Side-chain preferences of a minibinder against a Thermococci phosphoesterase

A site built from loops asks a binder to satisfy exposed backbone groups while fitting a mixture of charged, polar and nonpolar side chains. A phosphoesterase from Thermococci poses this problem to a 90-residue minibinder. All structures and outcomes described here are computed predictions, plausible but untested by measurement.

Target sequence: MKIIAITDIHGRANKVKEILEHLKGEEFDLILIAGDITHFGGKEAAYNILKEFISFEKPFYAVMGNCDGRDTLELLEELNVNLHGKRIEFNGVGITGIGGSNITPFSTIWELSENEIWEILVENYQDGDIVLSHAPPRNTKVDKTFVGTHAGSKSLRKFIEEKHPPLVICGHIHEAMGIDEIGRTLIVNPGPLSRGHYAIIDFDENEKRVKDITLERF

Starting binder: QSPFSERERLQNQVKNAIRAVLRKNGVDSDEKVNELFDIIKELMQTSDEGKQFKGEYYSLRRRDALVYVEFLKDGSVLVFFPSGSYKYEQ

Here is the predicted structure of the unmutated complex.
């Protein structure tokens, strides 16, 4: 199946309209949103973003990011598109979600302890699942900040090393867009949609593996 | 349960980056580092795009960074953050 991976929208409704116009007429099966739909916004701000995806009439699922309001998660639940703390199946492929982030220097809304991150992943994950995580794994190309530190989750890294998911889709660290590997696990940070970035992922439903990842910008 | 939190450690990393930029521009003051950190933190946590504050900020030159601060010729300060940018006018 073909997945469009998006992250870090931060309330940029016009950027959502632009990408959906750009994707119009393209063949794909699913949109996955790796969080930060708003920037400290509530339910109405989240709906202004999500209504564009609803109108586009492609299946989509999301986790909240650390900058999303508590009402954002409530809205994702009401729309039946939330993956935070959940697992779904789509075309026979499991997808496990975890929103929020590990601790940041800025005291954002959804900051989880490493133990909480571990417990959510272990409780929901089944072998072969795609992981949709707002926070990236520690010590990768996708968690390095401009100041040279690694800001990703240690528990997510440990989870990947132990469970070997075929694919992890993440965001959070805007300057660390790219693709990395931990063992056989591919990890993608599409880059912020607020700056026009997204990823196209070709995933083999039968082999439960990534066939191709393309980083795009419109 | 250390009296030092992971957050305090991460804050110190950011402050050290700010300090380096300030020193490169002839400013060596922990007070100025803390002041700039607090202003960036407030801007990062603000939901309204384009909020304006008055003050002087020293440049942190990084496009598409978590936060980037630039002094403009008219004496205003431009702050870039994930959700957009904000211009602070004197």
């Amino acid at each position: 199946m073909k997945i469009i991976a998006i992250t870090d929208i931060h309330g940029r409704a016009n950027k959502v309209k632009e990408i959906l116009e750009h994707l119009k007429g393209e063949e794909f099966d699913l949109i996955l949103i790796a969080g930060d739909i708003t920037h400290f916004g509530g339910k109405e701000a989240a709906y202004n973003i999500l209504k564009e995806f609803i109108s586009f009439e492609k299946p989509f699922y999301a986790v909240m990011g650390n900058c999303d309001g508590r009402d954002t998660l409530e809205l994702l639940e009401e729309l039946n598109v939330n993956l935070h703390g959940k697992r779904i199946e789509f075309n026979g492929v499991g997808i496990t979600g975890i929103g929020g982030s590990n601790i940041t220097p800025f005291s954002t809304i959804w900051e989880l302890s490493e133990n909480e991150i571990w417990e959510i992943l272990v409780e929901n994950y089944q072998d072969g699942d795609i992981v949709l995580s707002h926070a990236p794994p520690r010590n990768t190309k996708v968690d390095k900040t401009f100041v040279g530190t690694h800001a990703g989750s240690k528990s997510l890294r440990k989870f990947i090393e132990e469970k070997h998911p075929p694919l992890v889709i993440c965001g959070h660290i805007h300057e660390a867009m790219g693709i990395d590997e931990i063992g056989r696990t591919l990890i993608v940070n599409p880059g912020p949609l607020s700056r026009g970035h997204y990823a196209i992922i070709d995933f083999d439903e039968n082999e439960k593996r990534v066939k191709d990842i393309t980083l795009e910008r419109f | 349960q250390s009296p030092f939190s992971e957050r305090e450690r991460l804050q110190n990393q950011v402050k050290n980056a700010i300090r380096a930029v300030l020193r490169k521009n002839g400013v060596d003051s922990d007070e100025k580092v803390n002041e700039l950190f607090d202003i960036i933190k407030e801007l990062m946590q603000t939901s309204d795009e384009g909020k304006q504050f008055k003050g002087e900020y020293y440049s942190l030159r990084r496009r598409d960074a978590l936060v980037y601060v630039e002094f403009l010729k008219d004496g205003s300060v431009l702050v870039f953050f994930p959700s957009g940018s904000y211009k602070y006018e004197q």

Each mutant is made from, and compared with, the working design, meaning the best so far. Residues belong to the binder unless marked as the target's.

The starting binder has no reliably modelled position on the target, so its contacts cannot be assigned. F81D replaces an aromatic ring on strand 4 with a carboxylate. Predicted recognition of the target is about the same. The placement remains uncertain, and the mutation is not kept.

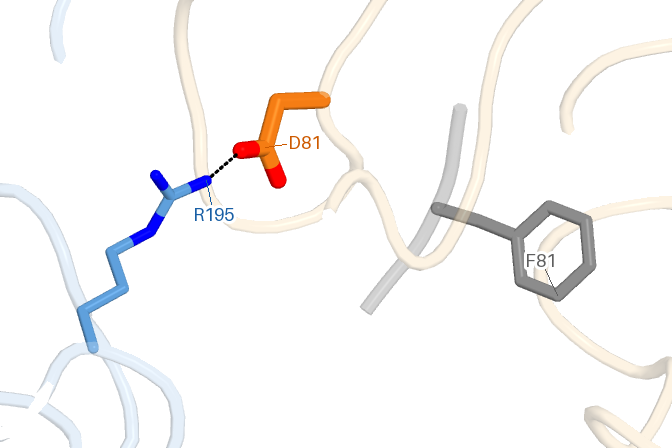
F81D near target R195, with the old binder overlaid on the new pose, the old side chain gray, the new one orange and the target residue blue. In every panel, a dashed line is a polar contact in that particular model; the text follows the consensus of the predictions, so the two can differ.

R7H puts a shorter, mostly neutral side chain on helix 1. The mutant is expected to bind less strongly. No dependable pose emerges to explain why.

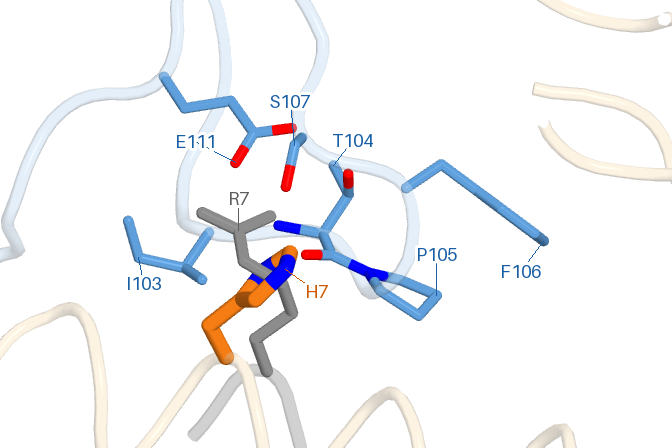
R7H with target I103 to S107 and E111.

R7E reverses the charge at the same position. It is predicted to make a looser binder. Both replacements remove a positive charge, which may matter, but the docking is still unresolved.

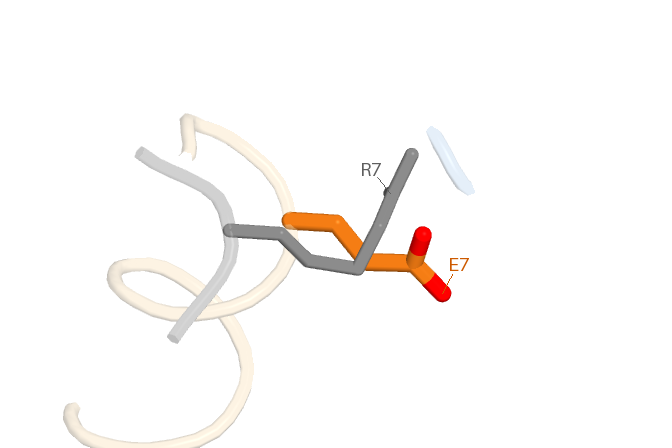
R7E, with the old binder overlaid and no target residue near enough to draw.

Q11L/A17G/L43Y/Q45M alters helices 1 and 2, exchanging two amides for nonpolar groups. Computed binding strength is lower than for the working design. Glycine can destabilize a helix, but without a settled pose no cause can be assigned.

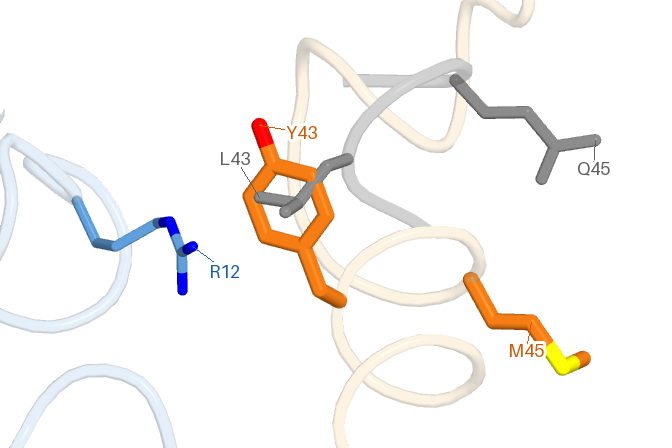
Q45M and L43Y near target R12, with the old binder overlaid.

R7Q/Q45M/F81M/G84N changes the same helices along with strands 4 and 5. The model predicts impaired binding. Contacts again cannot be trusted, and the starting sequence remains the working design.

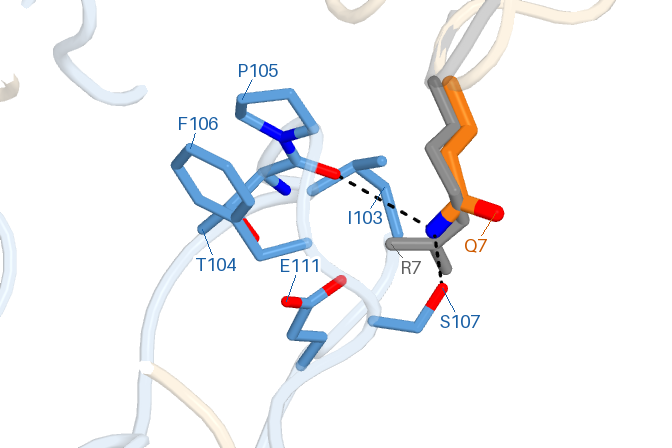
R7Q with target I103 to S107 and E111.

E31A/A65G/F71Q/F81D removes a charge from helix 2, adds flexibility to a loop and makes two strand positions polar. Predicted recognition is far better, and this mutant becomes the working design. The binder now takes a defined position, with G65 grazing target H10 and H39, and D81 near the like charge of target E175. Neither A31 nor Q71 makes lasting contact. F81D alone changes little, so the gain presumably needs at least one other mutation, perhaps acting through the binder's shape.

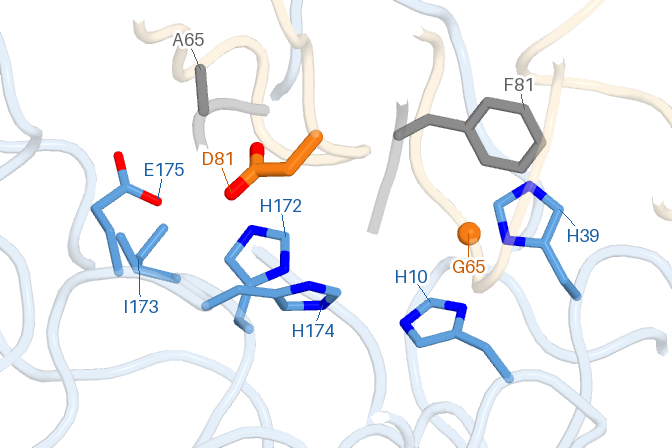
F81D and A65G with target H10, H39 and H172 to E175, the old binder overlaid.

Y86F removes the hydroxyl from a strand 5 ring that rests on target V147. The mutant is predicted to bind more strongly and is carried forward. F86 keeps that contact, while L66 now meets target H174, and D81 hydrogen-bonds to that histidine's backbone and no longer crowds target E175. P3 leaves target I103. The benefit may therefore come from better seating of the sheet.

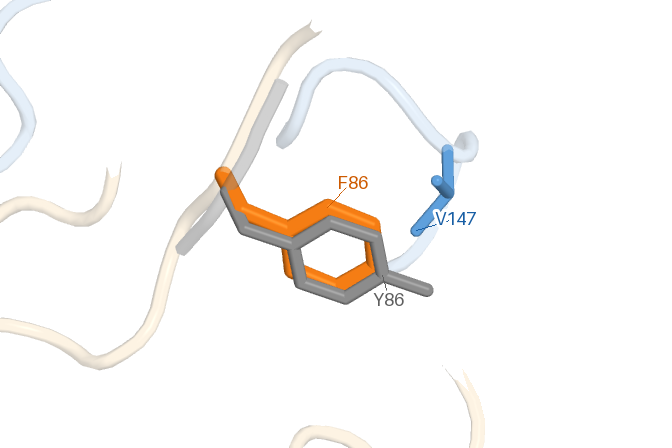
Y86F beside target V147.

D81R reverses the charge of the residue that lies against target H174 and bonds to its backbone. In the model, this makes a looser binder. R81 gains a salt bridge to target E175 and contact with target F146, but both it and L66 are off target H174. Charge pairing apparently fails to repay the lost backbone bond.

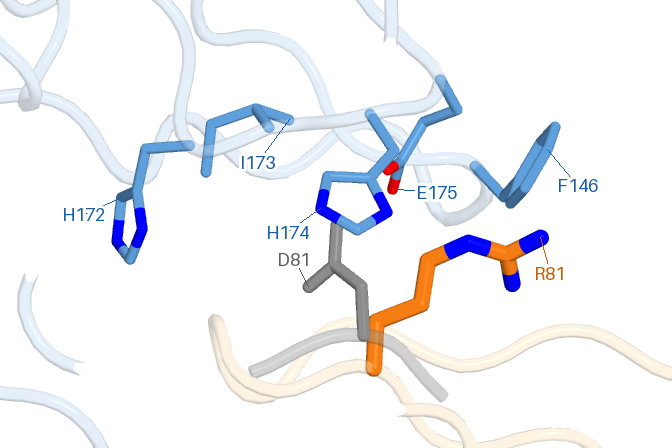
D81R with target F146 and H172 to E175.

E49Y replaces a loop carboxylate that skims target H10 and H39. Predicted binding strength falls below that of the working design. Y49 finds no stable partner, and the losses elsewhere include the bond from Q45 to the backbone of target S107, suggesting an indirect effect.

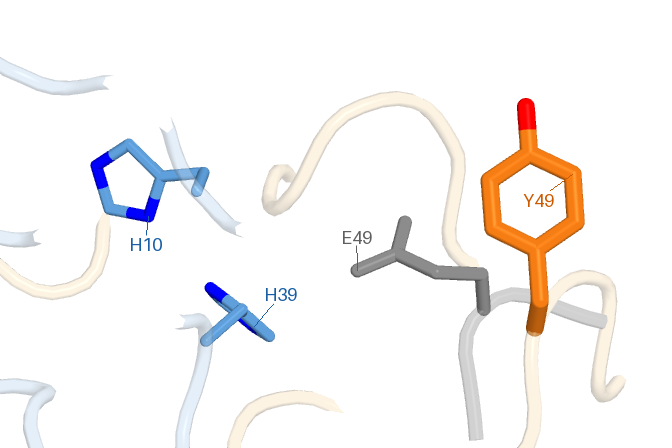
E49Y with target H10 and H39.

E6D/F37R/D64N/D81N changes residues touching, respectively, target I103, F106, R12 with S194, and H174. The model predicts greatly impaired binding. D6 and R37 disengage, N64 loses the salt bridge to target R12, and N81 loses the backbone bond. Lost aromatic packing and lost charge pairing are both plausible causes, but cannot be separated.

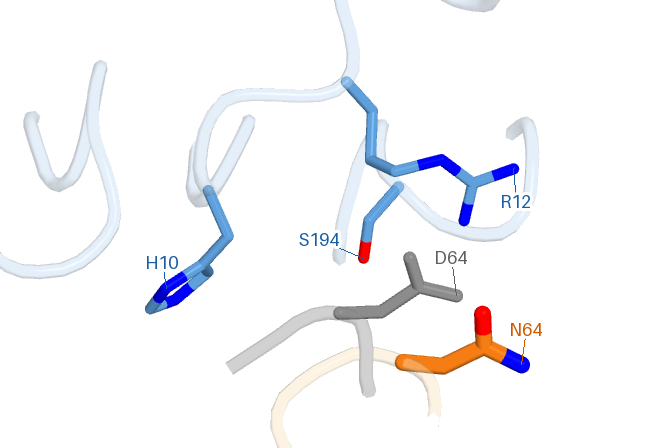
D64N with target H10, R12 and S194.

Q45M/D64T/S85Q/K87Q also alters D64. In the working design, Q45 bonds to the backbone of target F106 and S107, S85 bonds to target E175, and K87 lies on target F146. Predicted recognition is far poorer. The binder shifts, T64 and Q87 lose contact, and R62 leaves target H39. Q85 still bonds to target E175, while M45 touches target F40 and T108 but cannot replace the amide's hydrogen bonds. Several losses probably contribute.

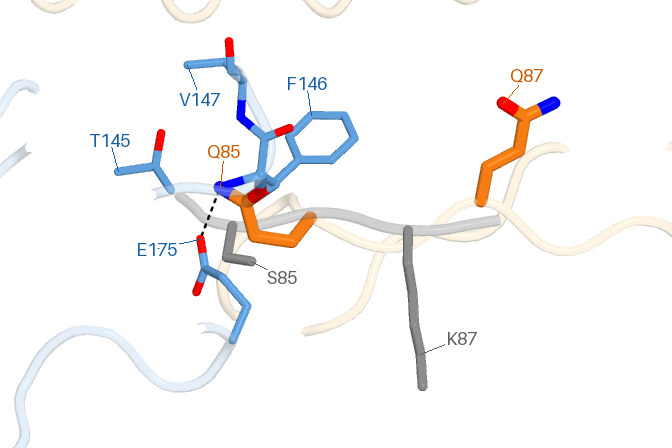
S85Q and K87Q with target T145 to V147 and E175, the old binder overlaid.

F80V shrinks a strand 4 residue that sits against target F106. The mutant is expected to bind less strongly. V80 still reaches the ring, but D81 loses its backbone bond and approaches target E175. The larger side chain may fill this space better and hold the neighboring aspartate in place.

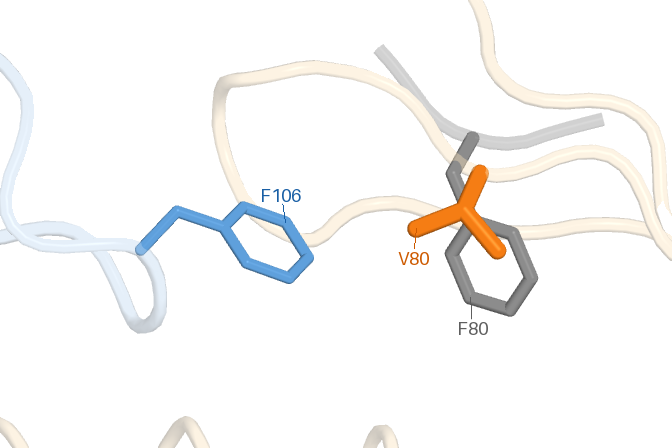
F80V beside target F106.

G65L/P82Y/S85Y/Y88L enlarges three small residues and trims a tyrosine. Beforehand, P82 touches target C67, S85 meets target T145 and E175, and the others make only glancing contact. The predicted result is a far looser binder. L65 and Y82 gain contacts with target H10 and H39, yet Y85 and L88 sit idle, D64 loses its salt bridge and R62 its packing on target H39. The added bulk seems to displace more useful interactions.

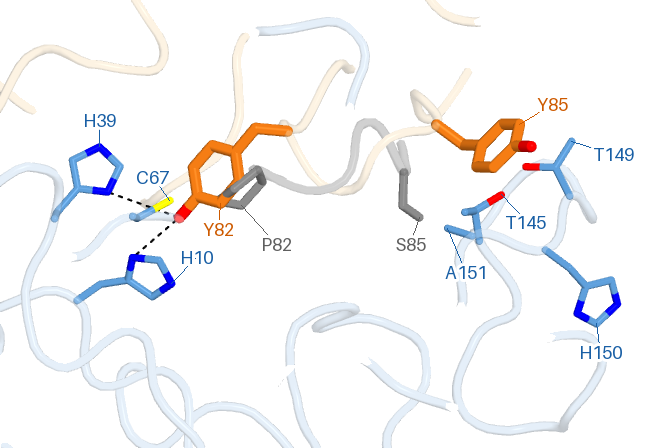
P82Y and S85Y with target H10, H39, C67, T145 and T149 to A151.

R7Q/L10Q/T46Y/S85F changes S85, the peripheral T46, and two helix 1 residues: R7, which forms a salt bridge with target E111, and L10, which covers target I103 to P105. Computed binding strength is far lower. Both glutamines hydrogen-bond to the target loop, but the salt bridge disappears, as do the Q45 backbone bonds and the bond from position 85 to target E175. The new polar contacts apparently cannot compensate, although no mutation is isolated.

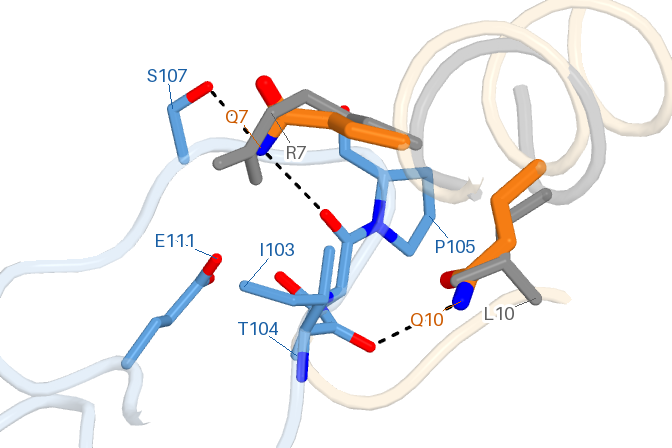
R7Q and L10Q with target I103 to P105, S107 and E111.

D81Q puts a longer, neutral amide at the position bonded to the backbone of target H174. The model predicts essentially unaltered binding, and D81 stays. Q81 preserves that bond and adds one to target E175. Together with D81R, this suggests that the backbone bond matters more than negative charge. Contacts of D64 with target S194 and L66 with target H174 vanish without a net cost, so they may be secondary.

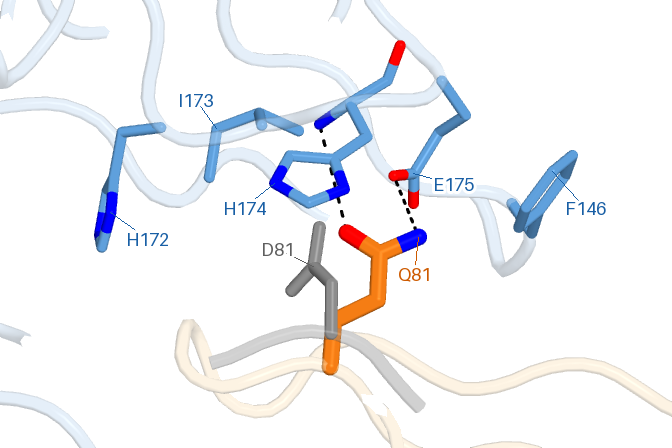
D81Q with target F146 and H172 to E175.

R62L replaces a strand 2 arginine that lies against target H39 and hydrogen-bonds to it. Predicted recognition is far poorer. L62 only brushes the histidine, and D81 loses its backbone bond. A short, nonpolar side chain seems unable to secure this part of the interface.

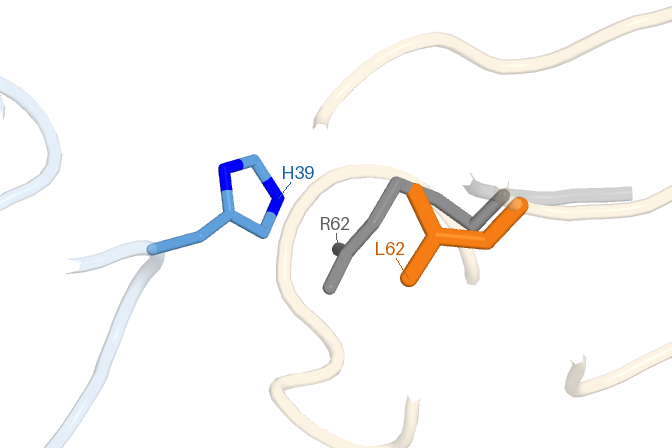
R62L beside target H39.

R62Y offers target H39 a phenol in place of that arginine. The mutant is predicted to bind less strongly. Y62 retains both packing and hydrogen bonding, which may explain why it costs less than leucine. The remaining penalty could reflect Q45 losing its backbone bonds and D81 nearing target E175.

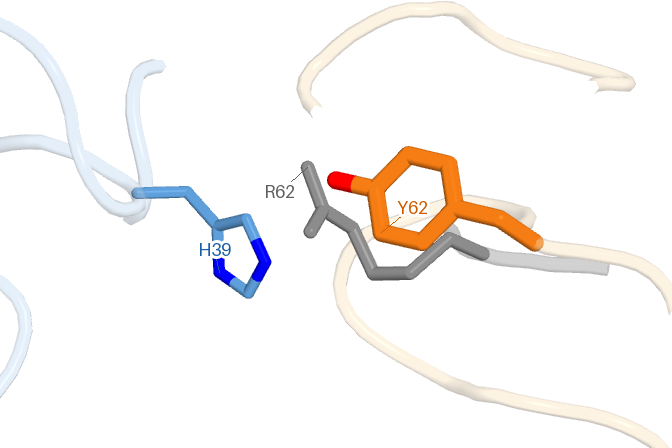
R62Y beside target H39.

E6W/S47Y/D64Y/G84Y places large aromatics where E6 touches target I103, D64 pairs with target R12, and S47 and G84 skim the target's loops. The model predicts a far looser binder. No reliable placement survives, so crowding is a possible cause that contacts cannot confirm.

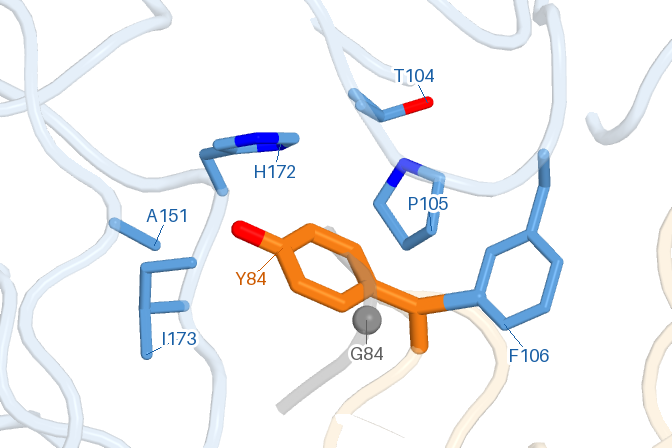
G84Y with target T104 to F106, A151, H172 and I173.

The best design overall carries E31A/A65G/F71Q/F81D/Y86F. It has a confidently modelled interface and is predicted to bind far better than the start.

Final binder: QSPFSERERLQNQVKNAIRAVLRKNGVDSDAKVNELFDIIKELMQTSDEGKQFKGEYYSLRRRDGLVYVEQLKDGSVLVFDPSGSFKYEQ

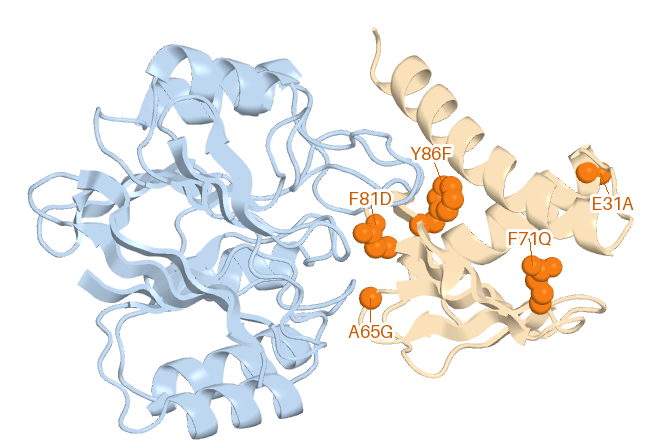
The final complex, with the target pale blue, the binder pale orange and side chains that differ from the start as orange spheres.

The predictions favor a binder that surrounds the target loop from I103 to F106 with nonpolar surface. L10 and V14 cover target P105, while V14, F37, I40, M44 and F80 gather around target F106, with phenylalanine preferred to valine at 80. R7, Q11 and Q45 supply hydrogen bonds to the backbone of target T104 to S107, and R7 and D64 pair with target E111 and R12, respectively. Apart from F80, support for these roles comes mainly from modelled contacts and combined mutations.

Single mutations favor arginine at 62 against target H39, phenylalanine over tyrosine at 86 against target V147, and aspartate or glutamine at 81 to reach the backbone of target H174. Serine at 85 appears to suit target E175, though it is never changed alone. The predictions disfavor arginine at 81, removal of the existing salt bridges, and loading several small interface positions with bulky side chains, even where those side chains make new contacts.